A histidine in a surface loop, with a glycine and an arginine just beyond it, marked one edge of this binding site. The rest was largely helical, mixing small and hydrophobic side chains with a glutamate and several lysines. The target was a transcriptional regulator from an unclassified Mesorhizobium, possibly a single domain of it, and the binder was a 115-residue nanobody. All structures and effects on binding described here were computed, and none was measured.

Target sequence: MNFTSQIKPGVQNFMSDPDGKSGLELAVEAIGQAKKLAEMLDITPQAVSQWKQIPHDRVIAVERLTGIHRGRLRPDLYPPELPSVDLVRASA

Starting nanobody: QVQLQESGGGLVQPGGSLRLSCAASGSPVKDYLFGWYRQPPGKQREWVATILRIGIILYADSVKGRFAISRDNAKNTVYLQMNDLKPEDTAVYYCNAHRGYESSWGQGTQVTVSS

Structure prediction before any mutation:
């Protein structure tokens, strides 16, 4: 039975659904800690702690580190990966 | 989507060892970032270890030097070797995998270190 309309914002379970997480939250979770993410990006933990979202110039680096798609990390900047490359070629 | 199944948990005395396995099916583990997490009784889930796709490994300070994460691509399995176990290591242990839009969790395996 699907009751997604009944789930309040902020409800968590430990087998968590990533739909409730921002791209930044997901990236921090994947790396384990914000300070570890900062170390891998060669920036201060304070810089990462101040982020509300992954800055546009960091998205590709975070994608490379985590394997999380750029369109999941910043859906406002990148479309989801298309299911078929043929859509681009078919326009010819 | 990768499917994950943890195993290898159990009851162990302090100072003992266990090896947890996270068996993957549906996709090769080499394509994923993997993490181990644990939830102690009555506490929030906490990060334990991560292995990046490129092989770089990260540990939480509380387990560094005692735990070792590894990946066996031939067996399509990620491991967590836990040595010198302590009562505070008692938790349900979960593995997690990230790739693209995919974030997958196993069901968890109980580790109990009796004091």

Residues are numbered sequentially along each chain, without an antibody numbering scheme. Every change was made in the binder, and each variant was built on the running best, initially the starting nanobody.

## Variant 1: CDR2 and CDR3

The first changes were Ile56→Leu/Tyr101→Asn/Ser103→Phe. Ile56 had rested on target Met40, and Ser103 had grazed target Leu26. Tyr101 had hydrogen-bonded to target His69 and packed against His69, Gly71 and Arg72. The binder bearing these changes was predicted to stick far worse than the running best. No reliable pose emerged, and no single change could be blamed.

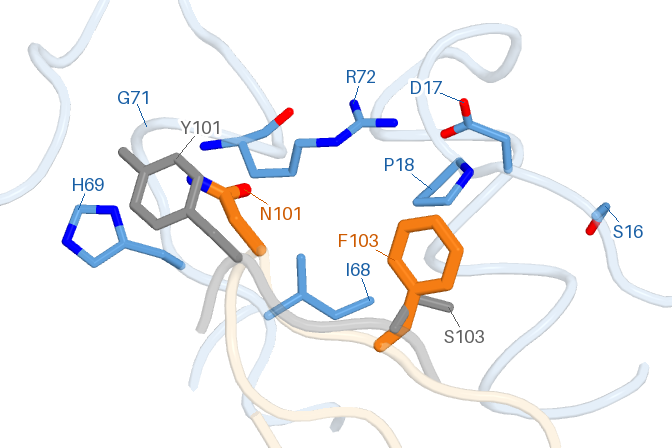
Tyr101→Asn/Ser103→Phe overlaid on the earlier pose near target His69, Gly71 and Arg72, with old side chains gray, new ones orange and target residues blue. Dashes in these pictures mark polar contacts in a single prediction; some don't hold up in repeat predictions, and the text doesn't count them.

## Variant 2: Position 50

Thr50→Ile replaced a CDR2 residue that hydrogen-bonded to the backbone of target Ala30 and Ile31. Predicted binding was judged far worse, and the complex could not be modeled with confidence. Isoleucine is β-branched like threonine but larger and without a hydroxyl, so it probably left the target backbone short of a polar partner.

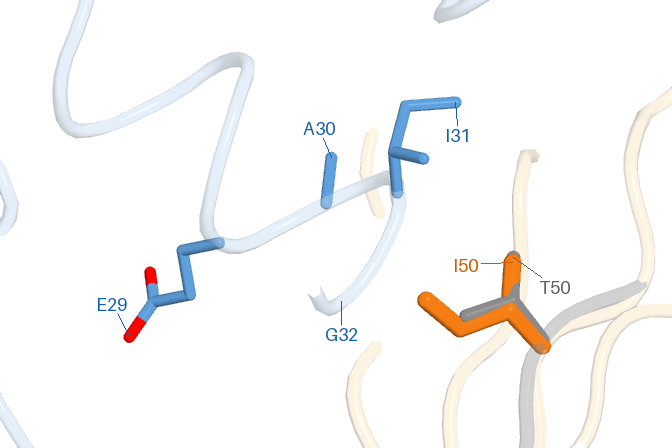
Thr50→Ile overlaid on the earlier pose beside target Ala30 and Ile31.

## Variant 3: Positions 53, 98 and 103

Next came Arg53→Val/His98→Tyr/Ser103→Gly. In CDR2, Arg53 had brushed target Glu63, Arg64 and Gly67. In CDR3, His98 had packed against target Leu26, Ala30 and Ile68, while Ser103 had grazed Leu26. With these changes applied, predicted binding went up, and the variant became the running best.

The pose shifted. Tyr98 kept the histidine's partners, added packing on target Phe14 and Glu29, and hydrogen-bonded to Glu29. Val53 made no steady contact, Gly103 skimmed target Val11, Gln12 and Phe14, and binder Leu58 settled on target Met40. The tyrosine's longer reach was a plausible cause, although the changes were not separated.

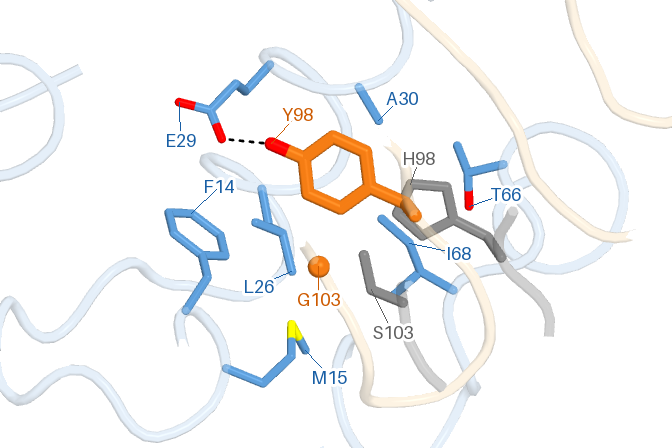
His98→Tyr/Ser103→Gly with target Phe14, Leu26, Glu29, Ala30 and Ile68.

## Variant 4: Position 52

Leu52 in CDR2 lightly touched target Ile31, Met40 and Leu65. Following Leu52→His, predicted binding was greatly reduced, and no dependable pose was found. A rigid, polar ring may have fitted poorly among these hydrophobic side chains.

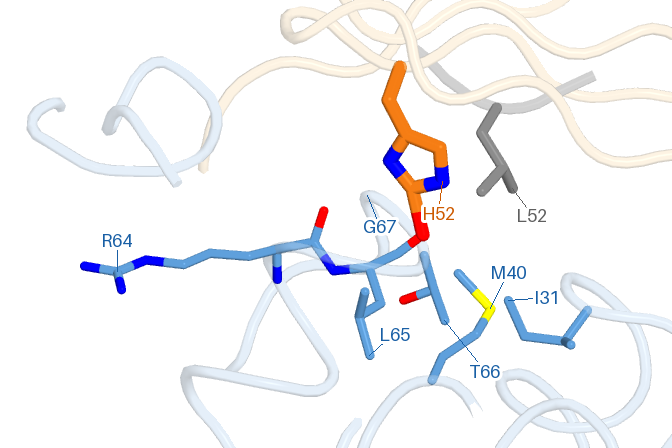
Leu52→His near target Ile31, Met40 and Leu65.

## Variant 5: Position 101

Tyr101→Met removed the ring that lay on target His69, Gly71 and Arg72, along with its hydroxyl. With this change, modeled binding weakened. Methionine packed against the same residues, but the hydrogen bond to His69 disappeared, and binder Leu58 left target Met40. Nonpolar packing apparently replaced only part of what tyrosine supplied.

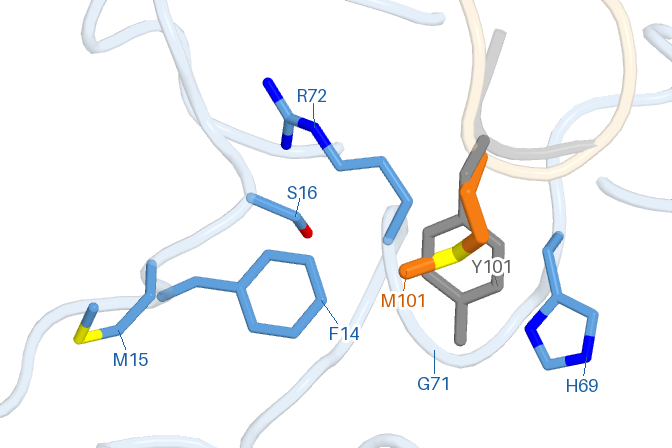
Tyr101→Met against target His69, Gly71 and Arg72.

## Variant 6: Positions 56, 99 and 101

Ile56→Gln/Arg99→Ser/Tyr101→Asn altered residues that had, respectively, packed on target Met40, grazed target Gly67 and engaged the target's His69 region. The variant's predicted binding fell far short of the running best, with no trustworthy pose. Tyr101→Asn, shared with the first variant, was a suspect, but it was never tested alone.

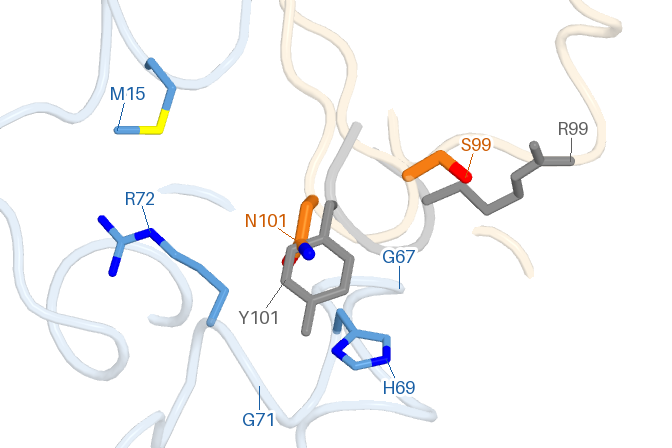
Arg99→Ser/Tyr101→Asn near target Gly67, His69, Gly71 and Arg72.

## Variant 7: Position 54

Ile54→Glu changed a CDR2 residue with no steady target contact. The binder bearing it was predicted to stick better and became the running best. Glu54 made no steady contact either, so the contacts did not explain the gain.

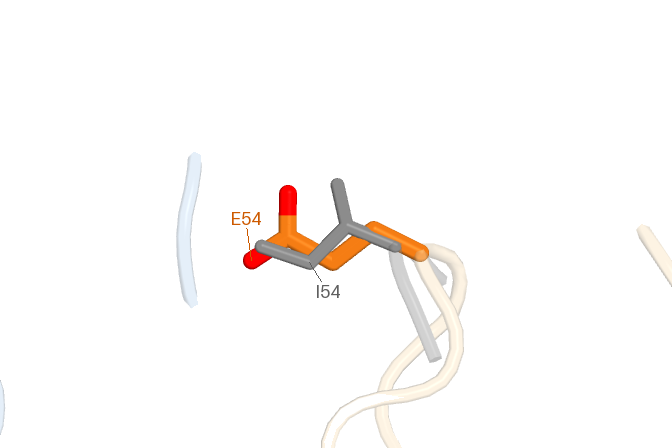
Ile54→Glu, with no target residue close enough to be drawn.

## Variant 8: Positions 58, 98 and 102

In Leu58→Phe/Tyr98→Met/Glu102→Met, the leucine had packed on target Met40, and the glutamate had skimmed target Val11, Gln12 and Phe14. The tyrosine had hydrogen-bonded to target Glu29 and packed on Phe14, Leu26, Ala30 and Ile68. Computed binding was judged far worse, and the pose was uncertain. Methionine could not supply the tyrosine's hydroxyl, though either accompanying change might also have hurt.

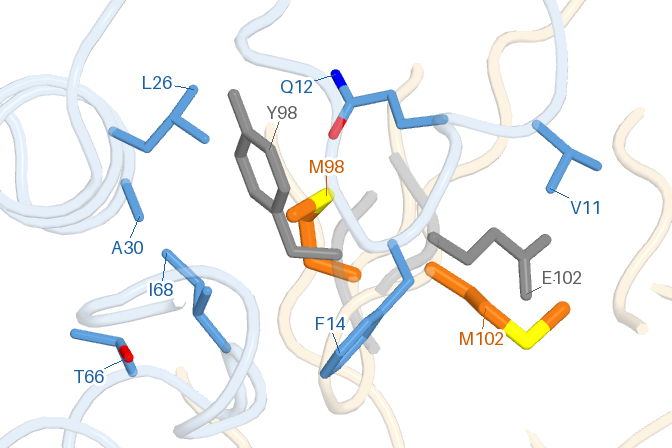
Tyr98→Met/Glu102→Met near target Gln12, Phe14, Leu26, Ala30 and Ile68.

## Variant 9: Positions 52, 98 and 101

Leu52→Met/Tyr98→Ile/Tyr101→Arg replaced the leucine bordering target Ile31, Met40 and Leu65, the tyrosine bonded to target Glu29 and the tyrosine bonded to target His69. Tyr101 by now also packed on target Met15 and made a backbone hydrogen bond with Phe14. When these changes were applied, predicted binding went down.

Met52 packed on Met40. Ile98 retained only target Phe14 and Ala30, while Arg101 kept the hydrogen bonds but lost packing on target Met15 and Arg72. Binder Thr50 also lost its bond to Ile31. The thinner CDR3 contacts offered a likely, though unisolated, explanation.

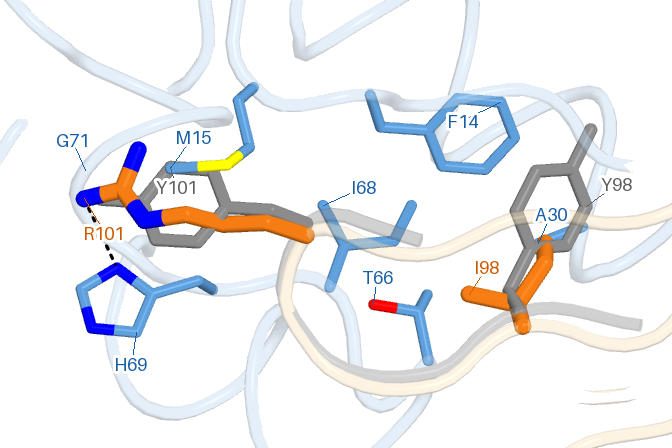
Tyr98→Ile/Tyr101→Arg with target Phe14, Ala30, His69 and Gly71.

## Variant 10: Position 98

Tyr98→Phe removed just the hydroxyl from the residue bonded to target Glu29. Following this change, predicted binding was sharply reduced. The pose shifted, and the ring kept only target Leu26 and Ile68, losing Phe14 and Ala30. Binder Leu58 gained packing on target Ile31, but binder Thr50 lost its bond there. The hydroxyl probably both satisfied the glutamate and held the ring in place.

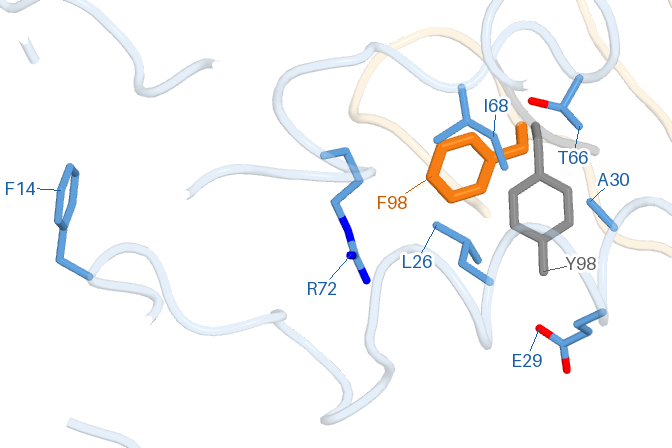
Tyr98→Phe among target Phe14, Leu26, Glu29, Ala30 and Ile68.

## Variant 11: Position 52

Leu52→Phe enlarged the side chain that lightly touched target Ile31, Met40 and Leu65. With it, modeled binding weakened greatly. Phenylalanine packed against all of them, yet the salt bridge between binder Asp61 and target Lys35 was lost. Since histidine had also fared badly, a rigid ring here may have disturbed how the binder sat, whatever its polarity.

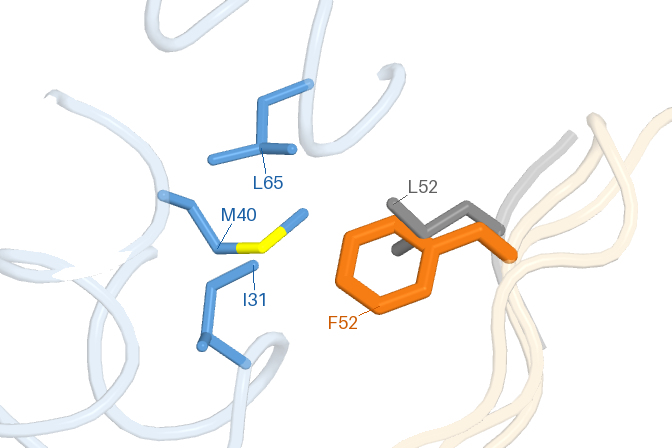
Leu52→Phe against target Ile31, Met40 and Leu65.

## Variant 12: Position 98

Tyr98→Ser put a short hydroxyl side chain in place of the ring that reached target Phe14, Leu26, Glu29, Ala30 and Ile68. The variant's predicted binding underperformed the running best by a wide margin. Serine touched only Phe14, and binder Tyr37 stopped packing on Glu29. Taken with the phenylalanine result, this suggested that the position needed both the ring and the hydroxyl at its tip.

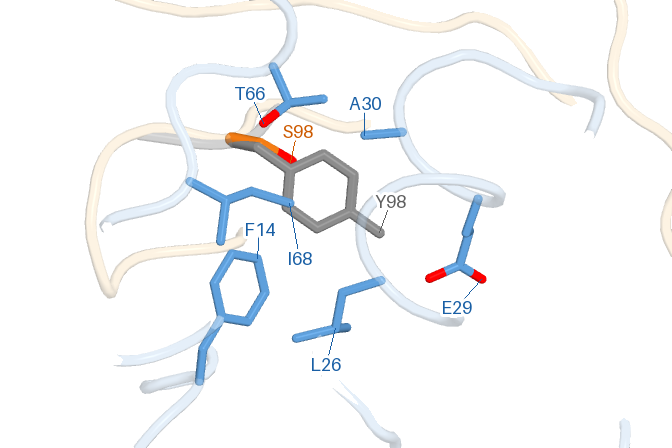
Tyr98→Ser near target Phe14, Leu26, Glu29, Ala30 and Ile68.

## Variant 13: Position 56

Ile56→Ser shortened the CDR2 side chain resting on target Met40. The binder bearing it was predicted to stick about as well as the running best, which was retained. Serine made no steady contact, and binder Lys64 no longer lay near the like charge of target Lys36. Either the Met40 contact mattered little or relief of that repulsion offset its loss.

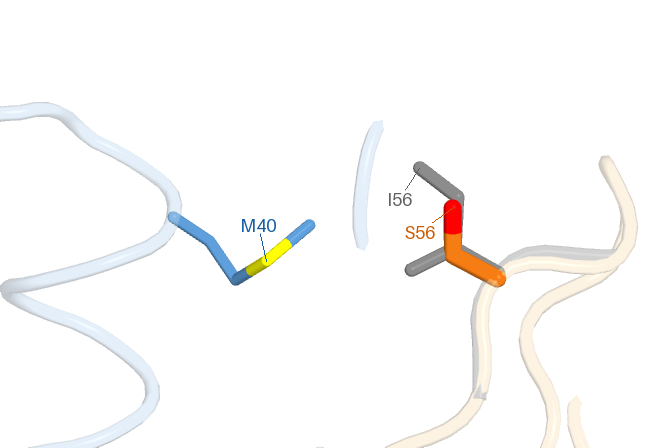
Ile56→Ser beside target Met40.

## Variant 14: Position 101

Tyr101→Ser removed the ring that packed on target Met15, His69, Gly71 and Arg72. Predicted binding was judged far worse. Serine only grazed target Gln12, Asn13, His69 and Arg72, and the hydrogen bonds to His69 and Phe14 were gone. Methionine had been less costly, probably because it preserved packing that serine was too short to make.

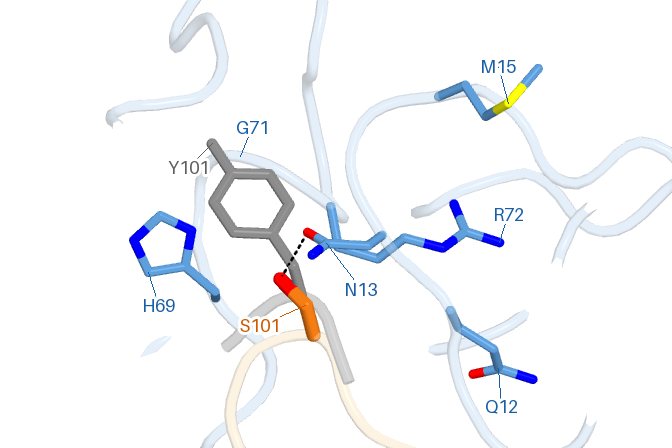
Tyr101→Ser near target Gln12, Asn13, His69 and Arg72.

## Variant 15: Position 58

Leu58→Val trimmed a CDR2 residue that packed on target Met40. When this change was applied, computed binding went down. Valine still touched Met40, but binder Ile56 no longer did. Meanwhile, binder Thr50 gained packing on target Ile31, and binder Leu52 on target Met40 and Leu65. These mixed shifts did not clearly explain the decline.

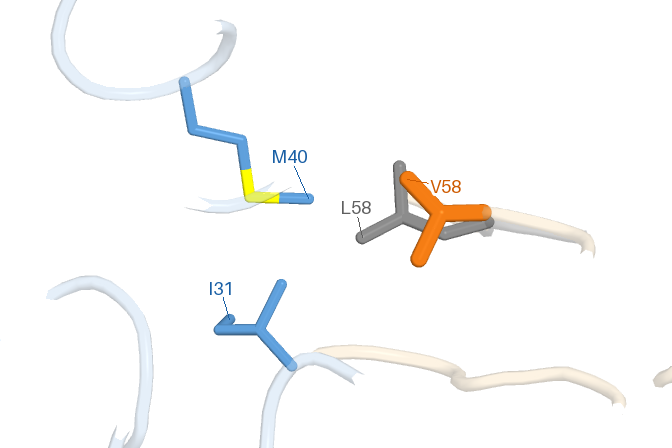
Leu58→Val beside target Ile31 and Met40.

## Variant 16: Position 103

Gly103→Thr added a side chain to a CDR3 residue whose backbone hydrogen-bonded with that of target Gln12. Following this change, predicted binding was enhanced, and the variant became the running best. In a shifted pose, Thr103 and the backbone of binder Glu102 both hydrogen-bonded to target Arg72, and binder Tyr98 regained packing on target Glu29. Giving the arginine polar partners probably outweighed losing the Gln12 bond.

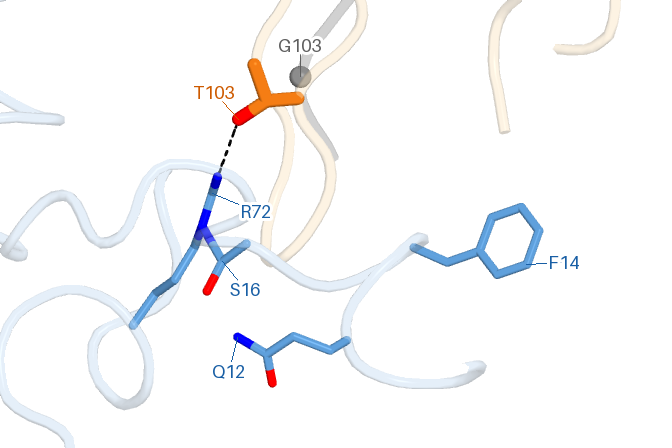
Gly103→Thr with target Gln12, Phe14 and Arg72.

## Variant 17: Position 100

Gly100→His changed a CDR3 residue that made backbone-to-backbone hydrogen bonds with target Gly67 and His69. With it, predicted binding weakened severely, and no convincing pose remained. Such close backbone pairing may have left no room for a bulky side chain, or required a conformation easiest for glycine.

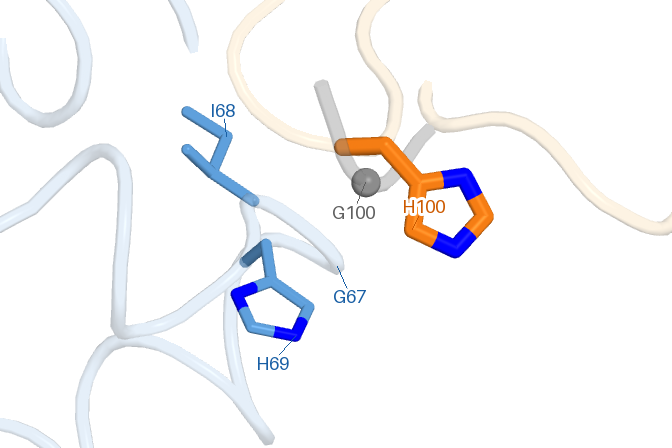
Gly100→His overlaid on the earlier pose beside target Gly67, Ile68 and His69.

## Variant 18: Positions 33, 58 and 101

In Leu33→Tyr/Leu58→Phe/Tyr101→Asp, Leu33 of CDR1 had packed on target Ala30 and Thr66, Leu58 on target Ile31, and Tyr101 on target His69, Gly71 and Arg72. The variant's predicted binding lagged far behind the running best, without a credible pose. Shortening residue 101 had been costly before, but crowding by the new rings could also have contributed.

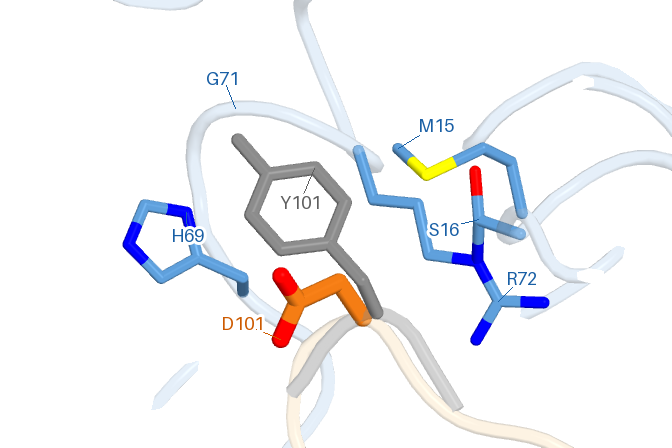
Tyr101→Asp overlaid on the earlier pose near target His69, Gly71 and Arg72.

## The resulting binder

The best design overall was variant 16, which differed from the start by Arg53→Val/Ile54→Glu/His98→Tyr/Ser103→Thr. It was predicted to bind far better than the starting nanobody, with a confidently modeled interface.

Final sequence: QVQLQESGGGLVQPGGSLRLSCAASGSPVKDYLFGWYRQPPGKQREWVATILVEGIILYADSVKGRFAISRDNAKNTVYLQMNDLKPEDTAVYYCNAYRGYETSWGQGTQVTVSS

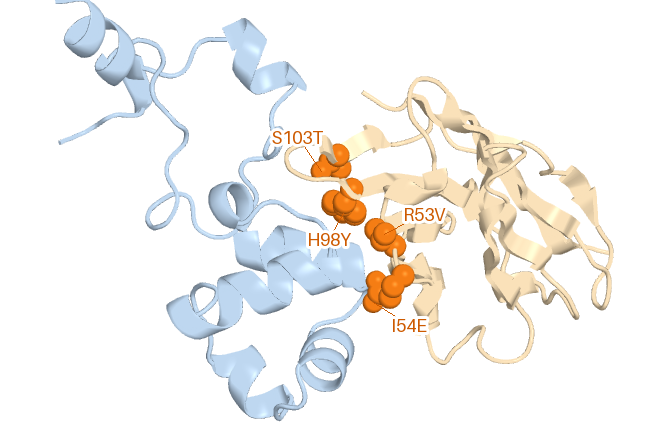
The whole final complex, with the target pale blue, the binder pale orange and side chains differing from the start as orange spheres.

## What the target wanted

The predictions favored a CDR3 with tyrosine at 98, hydrogen-bonding to target Glu29 and packing on Ala30 and Ile68, and tyrosine at 101, covering target His69, Gly71 and Arg72. Between them, binder Gly100 allowed backbone pairing with the target loop, while threonine at 103 offered a hydrogen bond to Arg72.

In CDR2, they favored a small hydroxyl side chain at 50, facing the target backbone, and leucines at 52 and 58 beside the target's Ile31 and Met40 patch. Position 56 tolerated serine, and glutamate at 54 helped for no visible reason. Binder Leu33 and framework residues Tyr37, Trp47 and Asp61 also made contacts, but were never changed alone.

The changes to avoid, by these predictions, were removing the hydroxyl at 50 or 98, giving up either CDR3 tyrosine, shortening Leu58, and placing a ring at 52 or 100.